Side-chain changes in a minibinder against a PepSY-like protein from Mesonia

The target is a putative beta-lactamase-inhibitor-like PepSY-like domain-containing protein from Mesonia.

Target sequence: MMRKWIILGILTLSAVLVGQAQENLDKLPTKALEIVKVNYAGHEIDKVNADPNSGEDSYQVKFKNGTKIDFNEKGEPTQISGEEKVPYDLIPEKMKFFLENRYQDDYVTDWKMDDDGHQIEMKSGAELVFDSDGNFLRNKDL

Starting binder sequence: SELNLKAIPFPRLKSILRELAEENGMDEEAFEHALDIVLNNADAKSKEDFLKRVRKVVDDEDLYKVLVKFVDEVEEELQ

A model of the two together, with the target as the first chain:
């Protein structure tokens, strides 16, 4: 009897690469996997790195459009980078409100976050700093 | 103690603050700074909450007085 999963055929020309990415996706912490599935469902994955012994302890998802997300051991994002808009559902509500009012017509492309706060880069090149509560602190260029 | 800054459209909030800033001789940089403070505290639930938060980050008494007048104007507009 042929394996029914092979017959699904939905996994097309990139079946081997997609299969490897799917296998490494299962190694992600639950929180990281949910973020990828919910916020990046329409994005094609290039590769997933899972190396819990690497210090900053990295799970990394790289998409074919160049977007990259780093996660800590708990599956919390620590960095998102690329040229595409960071999905606003990922952005803390207070920061989103500030950006929508002060940086309308712009969008976040790079975001580094930790317990001390947030550093973001906008498509325009503006580099903005927020505290851990989501308060705007400064534009680094001013 | 019923403050909802987000119930007022942002352009209107900005206009209220700009008029007060101009009355007090503030330059554009000072106005932009005041606007950032307003946005950071737009989720305040009362005038007292707003001013308490603002007091922690504003040492300039002239700026603080502008922000007191601002929240008074917003409160009046919400009535």
């Amino acid at each position: 009897m042929m394996r029914k999963w092979i017959i699904l055929g939905i996994l097309t020309l990139s079946a081997v690469l997609v299969g490897q990415a799917q296998e490494n996706l299962d190694k992600l912490p639950t929180k990281a996997l949910e973020i990828v599935k919910v916020n990046y469902a329409g994005h094609e994955i290039d590769k997933v790195n899972a190396d819990p012994n690497s210090g900053e302890d990295s799970y990394q998802v790289k998409f074919k459009n160049g977007t990259k997300i780093d996660f800590n051991e708990k599956g919390e994002p620590t960095q998102i980078s690329g040229e595409e808009k960071v999905p606003y559902d990922l952005i803390p509500e207070k920061m989103k409100f500030f950006l929508e009012n002060r940086y309308q017509d712009d969008y976040v492309t790079d975001w580094k976050m930790d317990d001390d706060g947030h550093q973001i880069e906008m498509k325009s090149g503006a580099e903005l700093v927020f505290d851990s509560d989501g308060n705007f602190l400064r534009n680094k260029d001013l | 103690s019923e403050l909802n800054l987000k119930a007022i459209p942002f352009p209107r909030l900005k206009s209220i603050l700009r008029e007060l800033a101009e009355e007090n001789g503030m330059d554009e940089e000072a106005f932009e700074h005041a606007l950032d403070i307003v946005l950071n505290n737009a989720d305040a639930k009362s005038k007292e909450d707003f001013l308490k938060r603002v007091r922690k980050v504003v040492d300039d008494e002239d700026l603080y007085k502008v922000l007191v007048k601002f929240v008074d104007e917003v409160e009046e507009e919400l009535q």

Every structure and outcome described here comes from computational prediction, and none has been measured.

1. The first trial applies E32Q/D36H/L39S to helix 2 of the binder. E32 and D36 form salt bridges with target R102, D36 also rests against target F98 and F136, and L39 lies among target F97, F98, N101 and R102. The modelled interface deteriorates sharply, and the starting sequence remains the working design. The variant cannot be placed on the target with confidence. Losing both acidic partners of R102 along with a hydrophobic side chain is a plausible cause, though the changes cannot be weighed separately.

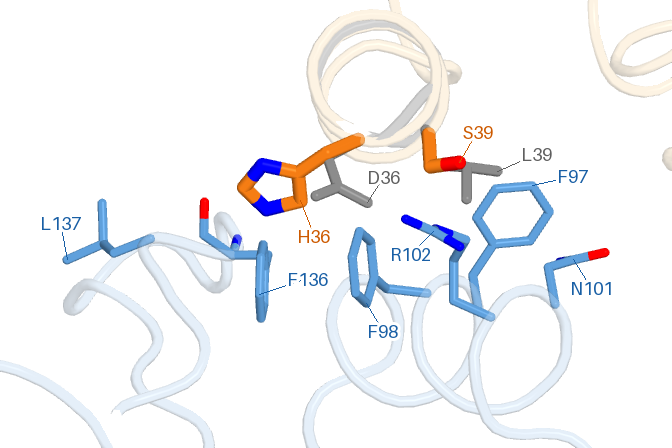
Binder changes D36H/L39S, laid onto the earlier design's pose, with old side chains gray, new ones orange, and target residues including F97, F98, R102 and F136 blue. Only one of the repeated predictions is pictured each time, with dashes for its possible hydrogen bonds; the text goes by what most predictions agree on, which may be fewer bonds.

2. K6R changes a binder loop lysine that lies against target F97. It is predicted to improve binding and enters the working design. R6 keeps the F97 contact and adds a salt bridge to target E93. Arginine's longer reach and broad guanidinium group probably let it meet the carboxylate while staying against the aromatic ring.

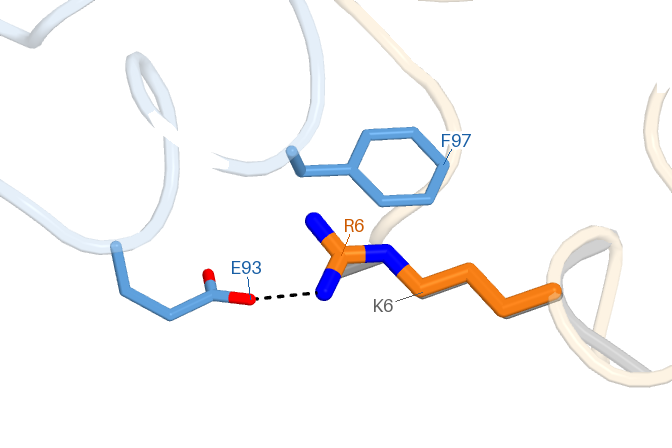
Binder change K6R beside target E93 and F97.

3. L35E/D36M/N40S alters binder helix 2. L35 touches target R102, and D36 pairs with the same arginine. N40 sits against the target loop at N135 and F136 and makes backbone-mediated hydrogen bonds with target K94 and F136. The predicted effect is strongly negative, and no reliable binding mode emerges. Methionine cannot replace the salt bridge, and serine may be too short to reproduce the bonds of asparagine, but any of the three changes could contribute.

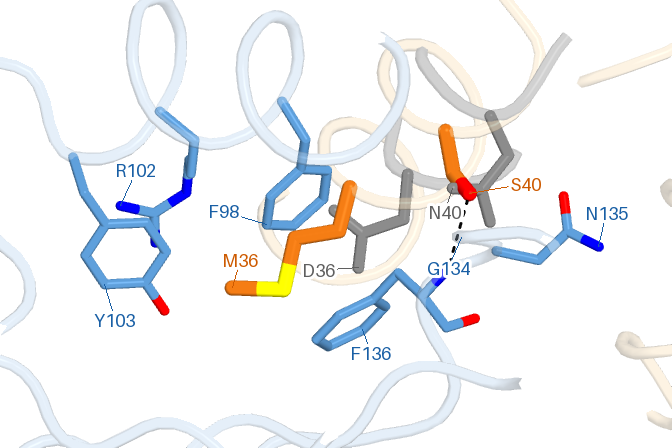
Binder changes N40S/D36M with target F98, R102, N135 and F136.

4. R6F puts an aromatic ring in place of the binder arginine that spans target E93 and F97. The variant is predicted to bind far more weakly than the working design, and its position on the target becomes uncertain. Phenylalanine could in principle stack with F97, but it offers E93 no charge, which is the likely shortcoming.

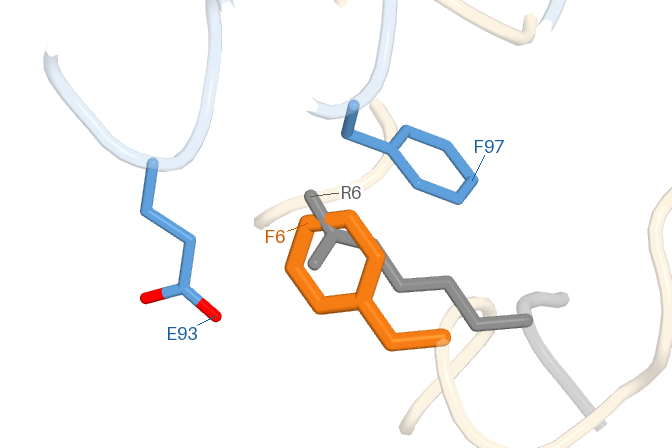
Binder change R6F next to target E93 and F97.

5. R6A trims the same binder residue, the partner of target E93 and F97, to a methyl group. This is predicted to be highly deleterious. A6 makes no consistent contact with the target, presumably because it is too short to reach the ring and has no means of pairing with the acid.

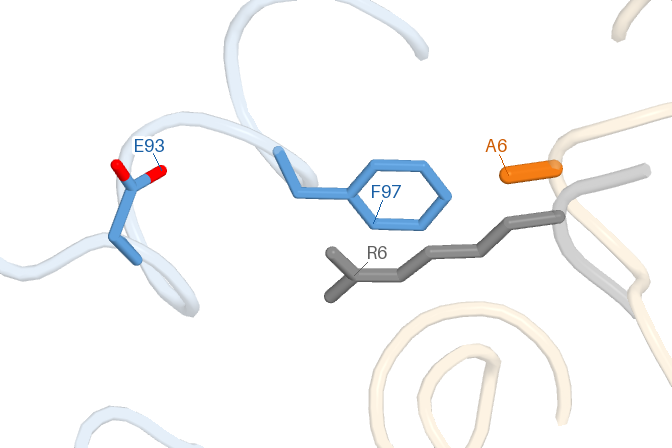
Target E93 and F97 around binder change R6A.

6. H33Y/K56E/D59E changes binder residues in helix 2, helix 3 and a loop, respectively, none of which is in regular contact with the target. The modelled interface improves, and all three changes pass into the working design. The new side chains make no lasting target contact either, so the contacts do not explain the gain, and no single change can be credited.

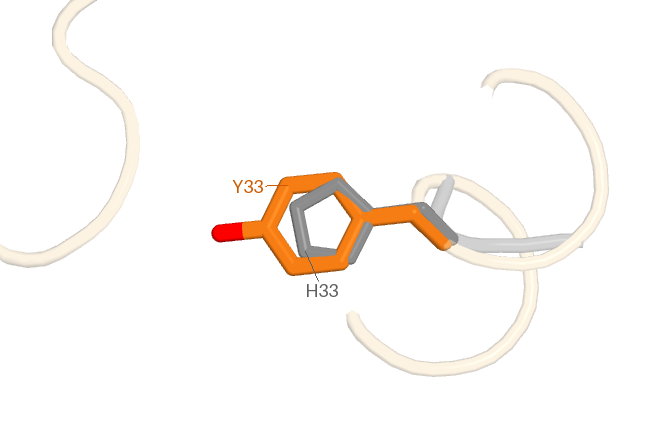
Binder change H33Y, with no target residue near enough to be drawn.

7. E32M/L39R/N40I returns to binder helix 2, where E32 pairs with target R102, L39 lies against target F97 and F98, and N40 hydrogen-bonds to target K94 and F136. The combination is predicted to impair binding severely, leaving no well-defined complex. An arginine at binder position 39 would bring positive charge into a partly hydrophobic site beside R102, and isoleucine has no amide for hydrogen bonding. Either could add to the cost of the lost salt bridge.

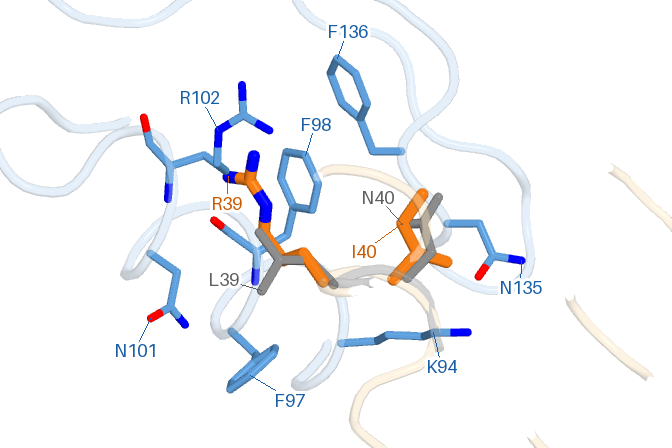
Binder changes L39R/N40I, overlaid on the earlier design's pose, with target K94, F97, F98, R102 and F136.

8. L39F, made alone, enlarges the binder leucine nestled among target F97, F98, N101 and R102. Much weaker binding is predicted, and the binder no longer settles into a dependable orientation. Since phenylalanine is also hydrophobic, the site appears to select for size and shape. A rigid ring may not fit where the branched end of leucine does.

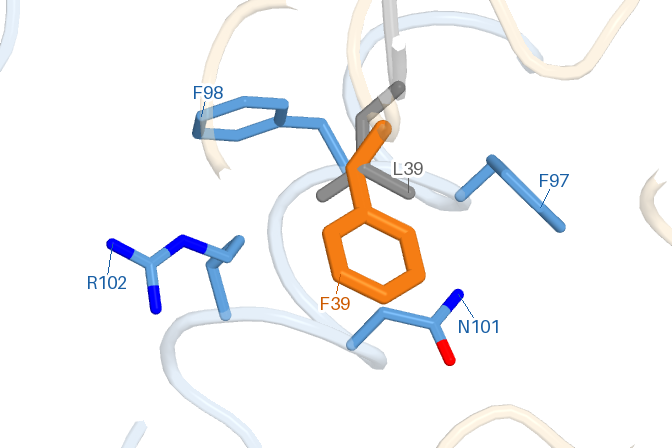
Binder change L39F among target F97, F98, N101 and R102.

9. L35E/D36Q/L39V replaces binder residues that all touch target R102, with D36 and L39 also meeting target F98. The modelled interface deteriorates greatly, to the point that new contacts cannot be assigned. Glutamine lacks the charge of aspartate, and valine reaches less far than leucine. The acid introduced at binder position 35 apparently fails to compensate, and may carry a cost of its own.

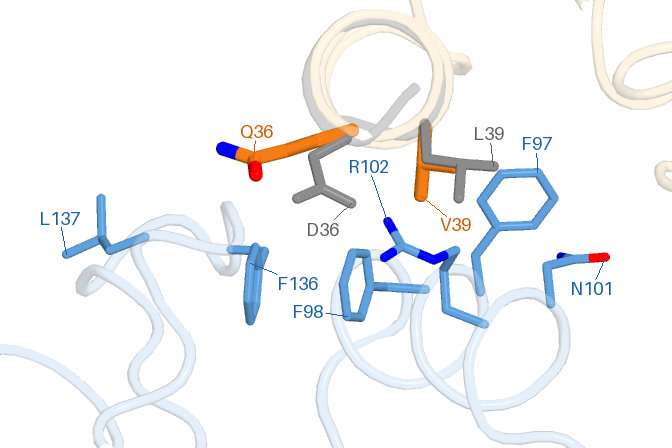
Binder changes L39V/D36Q with target F97, F98, N101, R102 and F136.

10. L35F isolates binder position 35, where leucine leans on target R102. The predicted effect is large and negative. Despite its greater size, F35 holds no stable contact with the target. The ring may be unable to adopt the leucine's position against the arginine, although this small loss of packing does not readily explain so large an effect.

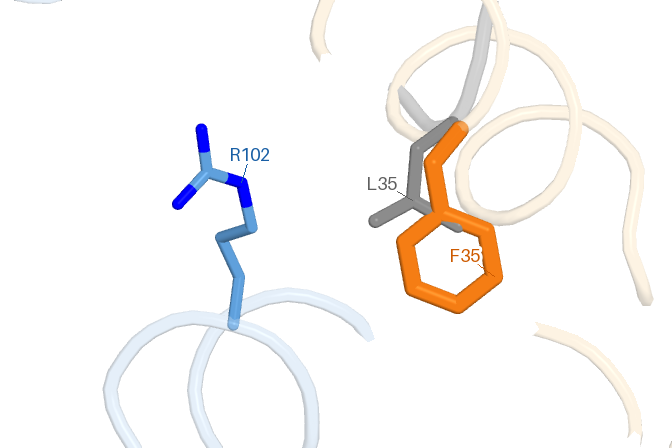
Binder change L35F near target R102.

11. R6M/L35Y/N40V changes the binder's partners for target E93 and F97, for target R102, and for target K94, N135 and F136, in that order. Together the changes are predicted to be strongly deleterious, and the model yields no trustworthy arrangement of the two proteins. Methionine cannot form a salt bridge and valine cannot make side-chain hydrogen bonds, so polar anchoring is probably lost at separate sites at once.

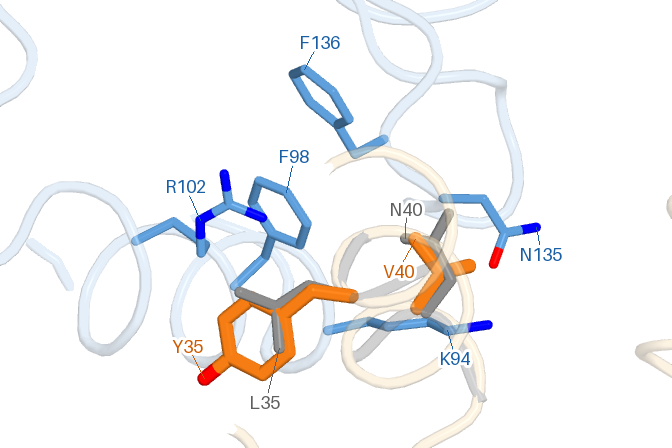
Binder changes N40V/L35Y, set onto the earlier design's pose, with target K94, F98, R102, N135 and F136.

12. R6K/L35K/N40W restores the binder's original lysine opposite target E93 and F97, and replaces the leucine on target R102 and the asparagine on target N135 and F136. This variant is predicted to bind much more weakly, with its placement unresolved. Lysine was already the less favored residue at position 6 in trial 2. In addition, binder K35 may repel R102, and tryptophan may be too bulky for the asparagine's site.

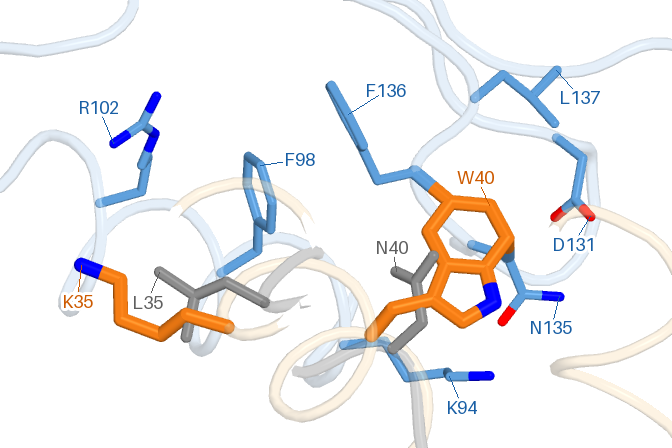
Binder changes N40W/L35K with target K94, F98, R102, N135 and F136.

13. E32W/D49E/V74A replaces the binder glutamate that pairs with target R102, along with residues in helices 3 and 4 that have no persistent target contact. The set is predicted to be beneficial and is carried into the working design. W32 now lies against R102, binder L35 loses its contact with that arginine, and E49 and A74 stay out of the interface. An indole offers arginine a broad surface and possibly a cation–π interaction, while binder D36 still supplies a countercharge. That makes W32 a plausible source of the gain, but the trial does not isolate it.

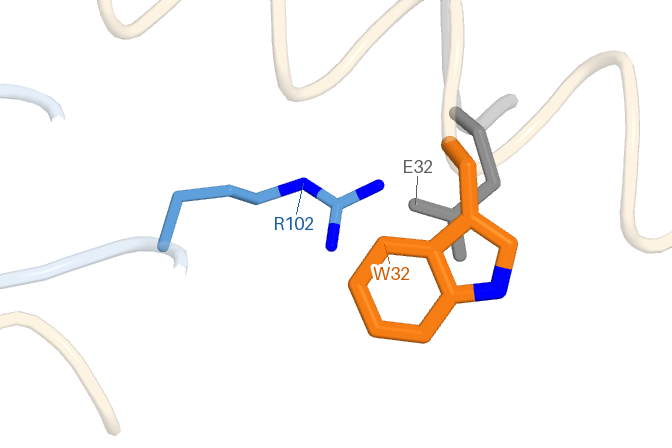
Binder change E32W beside target R102.

14. R6Y/W32Y/E49D puts tyrosines in place of the binder arginine on target E93 and F97 and the tryptophan on target R102, and reverts the noncontacting position 49. The modelled interface deteriorates markedly. Y6 still touches F97 and Y32 still touches R102, but the salt bridge to E93 is gone. Its loss is the likeliest cause, though the smaller ring at position 32 or the reversion could contribute.

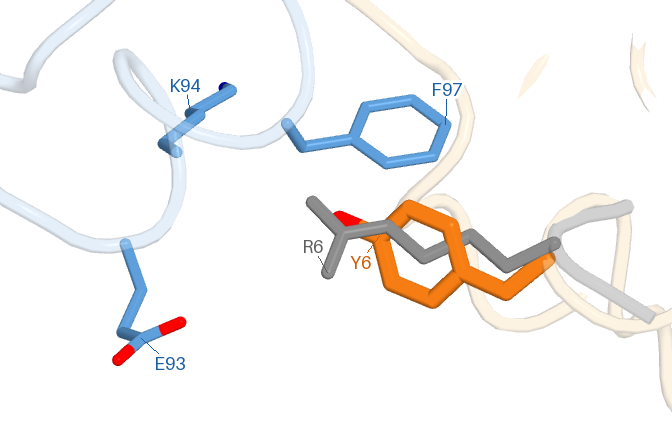
Binder change R6Y with target E93, K94 and F97.

15. R6M, on its own, exchanges the binder arginine at target E93 and F97 for a long, flexible, uncharged side chain. The change is predicted to impair binding greatly. M6 preserves the contact with F97 but has no ionic bond to E93, suggesting that covering the ring is only part of what this position contributes.

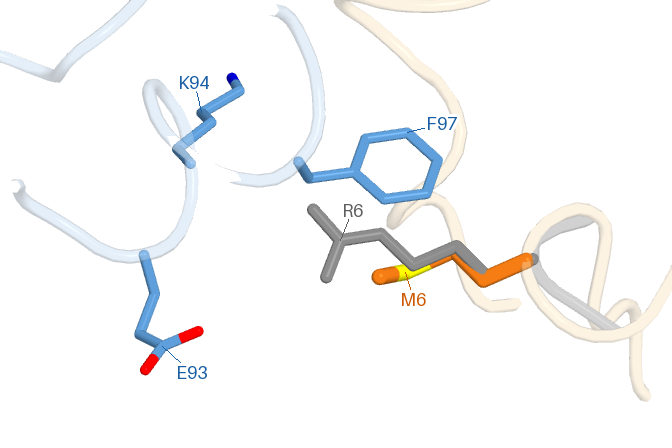
Target E93, K94 and F97 around binder change R6M.

16. R6H/D36P/N40Q alters the binder residues that form salt bridges with target E93 and R102, as well as the asparagine bonded to target K94 and F136. A strongly negative effect is predicted, and no convincing docked structure results. Proline removes a charge and is likely to distort binder helix 2, histidine is shorter than arginine and mostly neutral, and glutamine may push its amide out of register. Their separate costs are unknown.

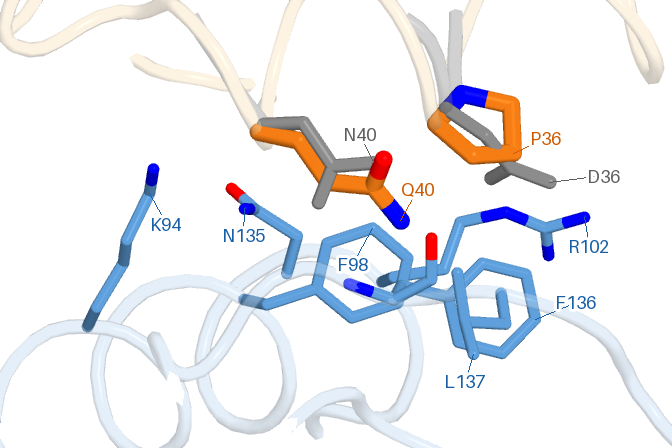
Binder changes N40Q/D36P, superposed on the earlier design's pose, with target K94, F98, R102, N135 and F136.

17. R6L places a branched hydrophobic residue where the binder arginine meets target E93 and F97. The resulting design is predicted to bind far more weakly. Like methionine, L6 rests on F97 and leaves E93 without its partner. Phenylalanine, alanine, methionine and leucine differ widely in shape, so their shared outcome points to the missing positive charge.

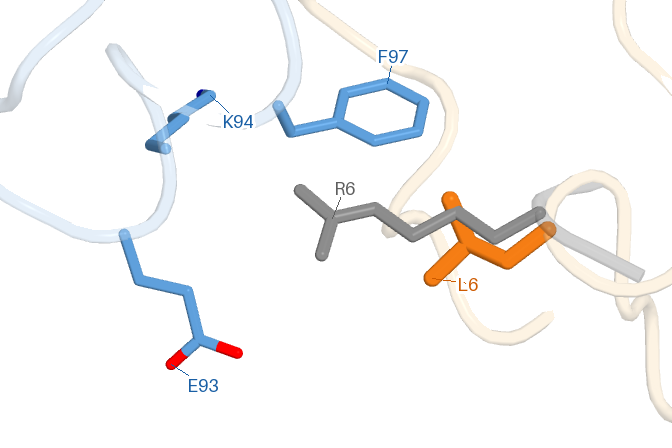
Binder change R6L alongside target E93, K94 and F97.

18. R6F/A42L/R53E changes the binder arginine at target E93 and F97, a loop alanine that also touches F97, and a helix 3 arginine close to the like-charged target K94. The combination is predicted to be severely deleterious. F6 and L42 both contact F97, while E53 forms no lasting pair with K94. Any benefit from removing the repulsion seems outweighed. Because R6F was already very costly alone in trial 4, little can be concluded about the other two changes.

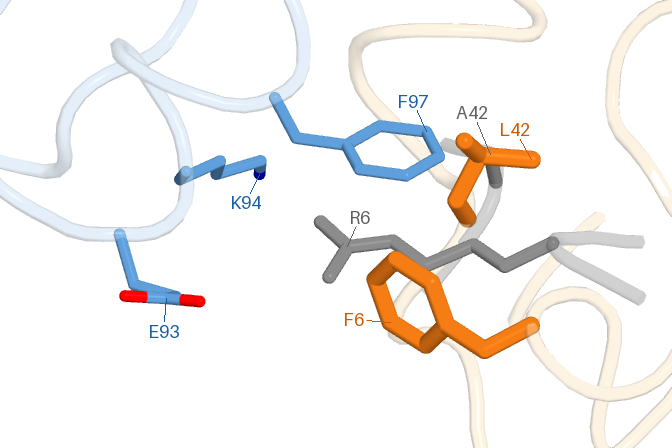
Binder changes R6F/A42L with target E93, K94 and F97.

19. R6D/W32Y/N40L reverses the binder charge facing target E93, shrinks the ring on target R102, and replaces the asparagine bonded to target K94 and F136. The modelled interface deteriorates steeply, and the binder's location is left in doubt. D6 would be expected to repel E93, and L40 lacks a hydrogen-bonding side chain, but neither explanation is tested separately.

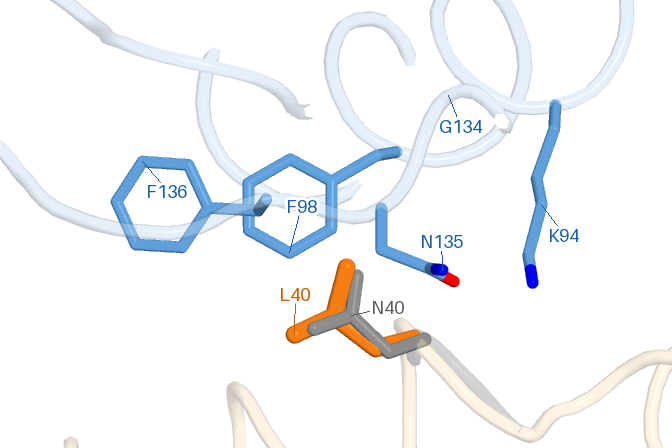
Binder change N40L, laid onto the earlier design's pose, with target K94, F98, N135 and F136.

The best design overall is the working design from trial 13. It carries K6R/E32W/H33Y/D49E/K56E/D59E/V74A, has a confidently modelled interface, and is predicted to bind much more tightly than the starting design.

Final binder sequence: SELNLRAIPFPRLKSILRELAEENGMDEEAFWYALDIVLNNADAKSKEEFLKRVREVVEDEDLYKVLVKFVDEAEEELQ

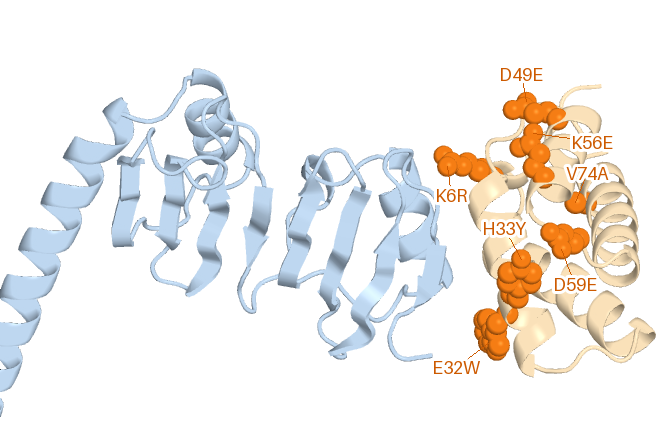
The whole final complex, with the target pale blue, the binder pale orange, and side chains that differ from the start shown as orange spheres.

The predictions favor a binder that covers the target's helical F97 and F98 and supplies countercharges to the nearby E93 and R102. The clearest preference is for arginine at binder position 6, which engages target E93 and F97 together. Lysine serves less well, and each uncharged replacement tested alone is strongly disfavored. At binder position 39, the predictions favor leucine against target F97, F98 and R102. Enlarging it to phenylalanine is to be avoided, as is the same change at position 35, at least while E32 is present.

The favored design also keeps binder D36, a short acid that pairs with target R102, and N40, a compact amide against the target loop at N135 and F136. Every variant replacing either is predicted to bind far more weakly, though always with other changes present. Tryptophan at binder position 32 appears to suit R102, with the same reservation about accompanying changes. Binder F10 and A42 complete the interface at target N101 and F97, but their preferences are not established. Above all, the predictions discourage giving up the salt bridge to target E93 for hydrophobic contact, or replacing several contact residues of binder helix 2 at once.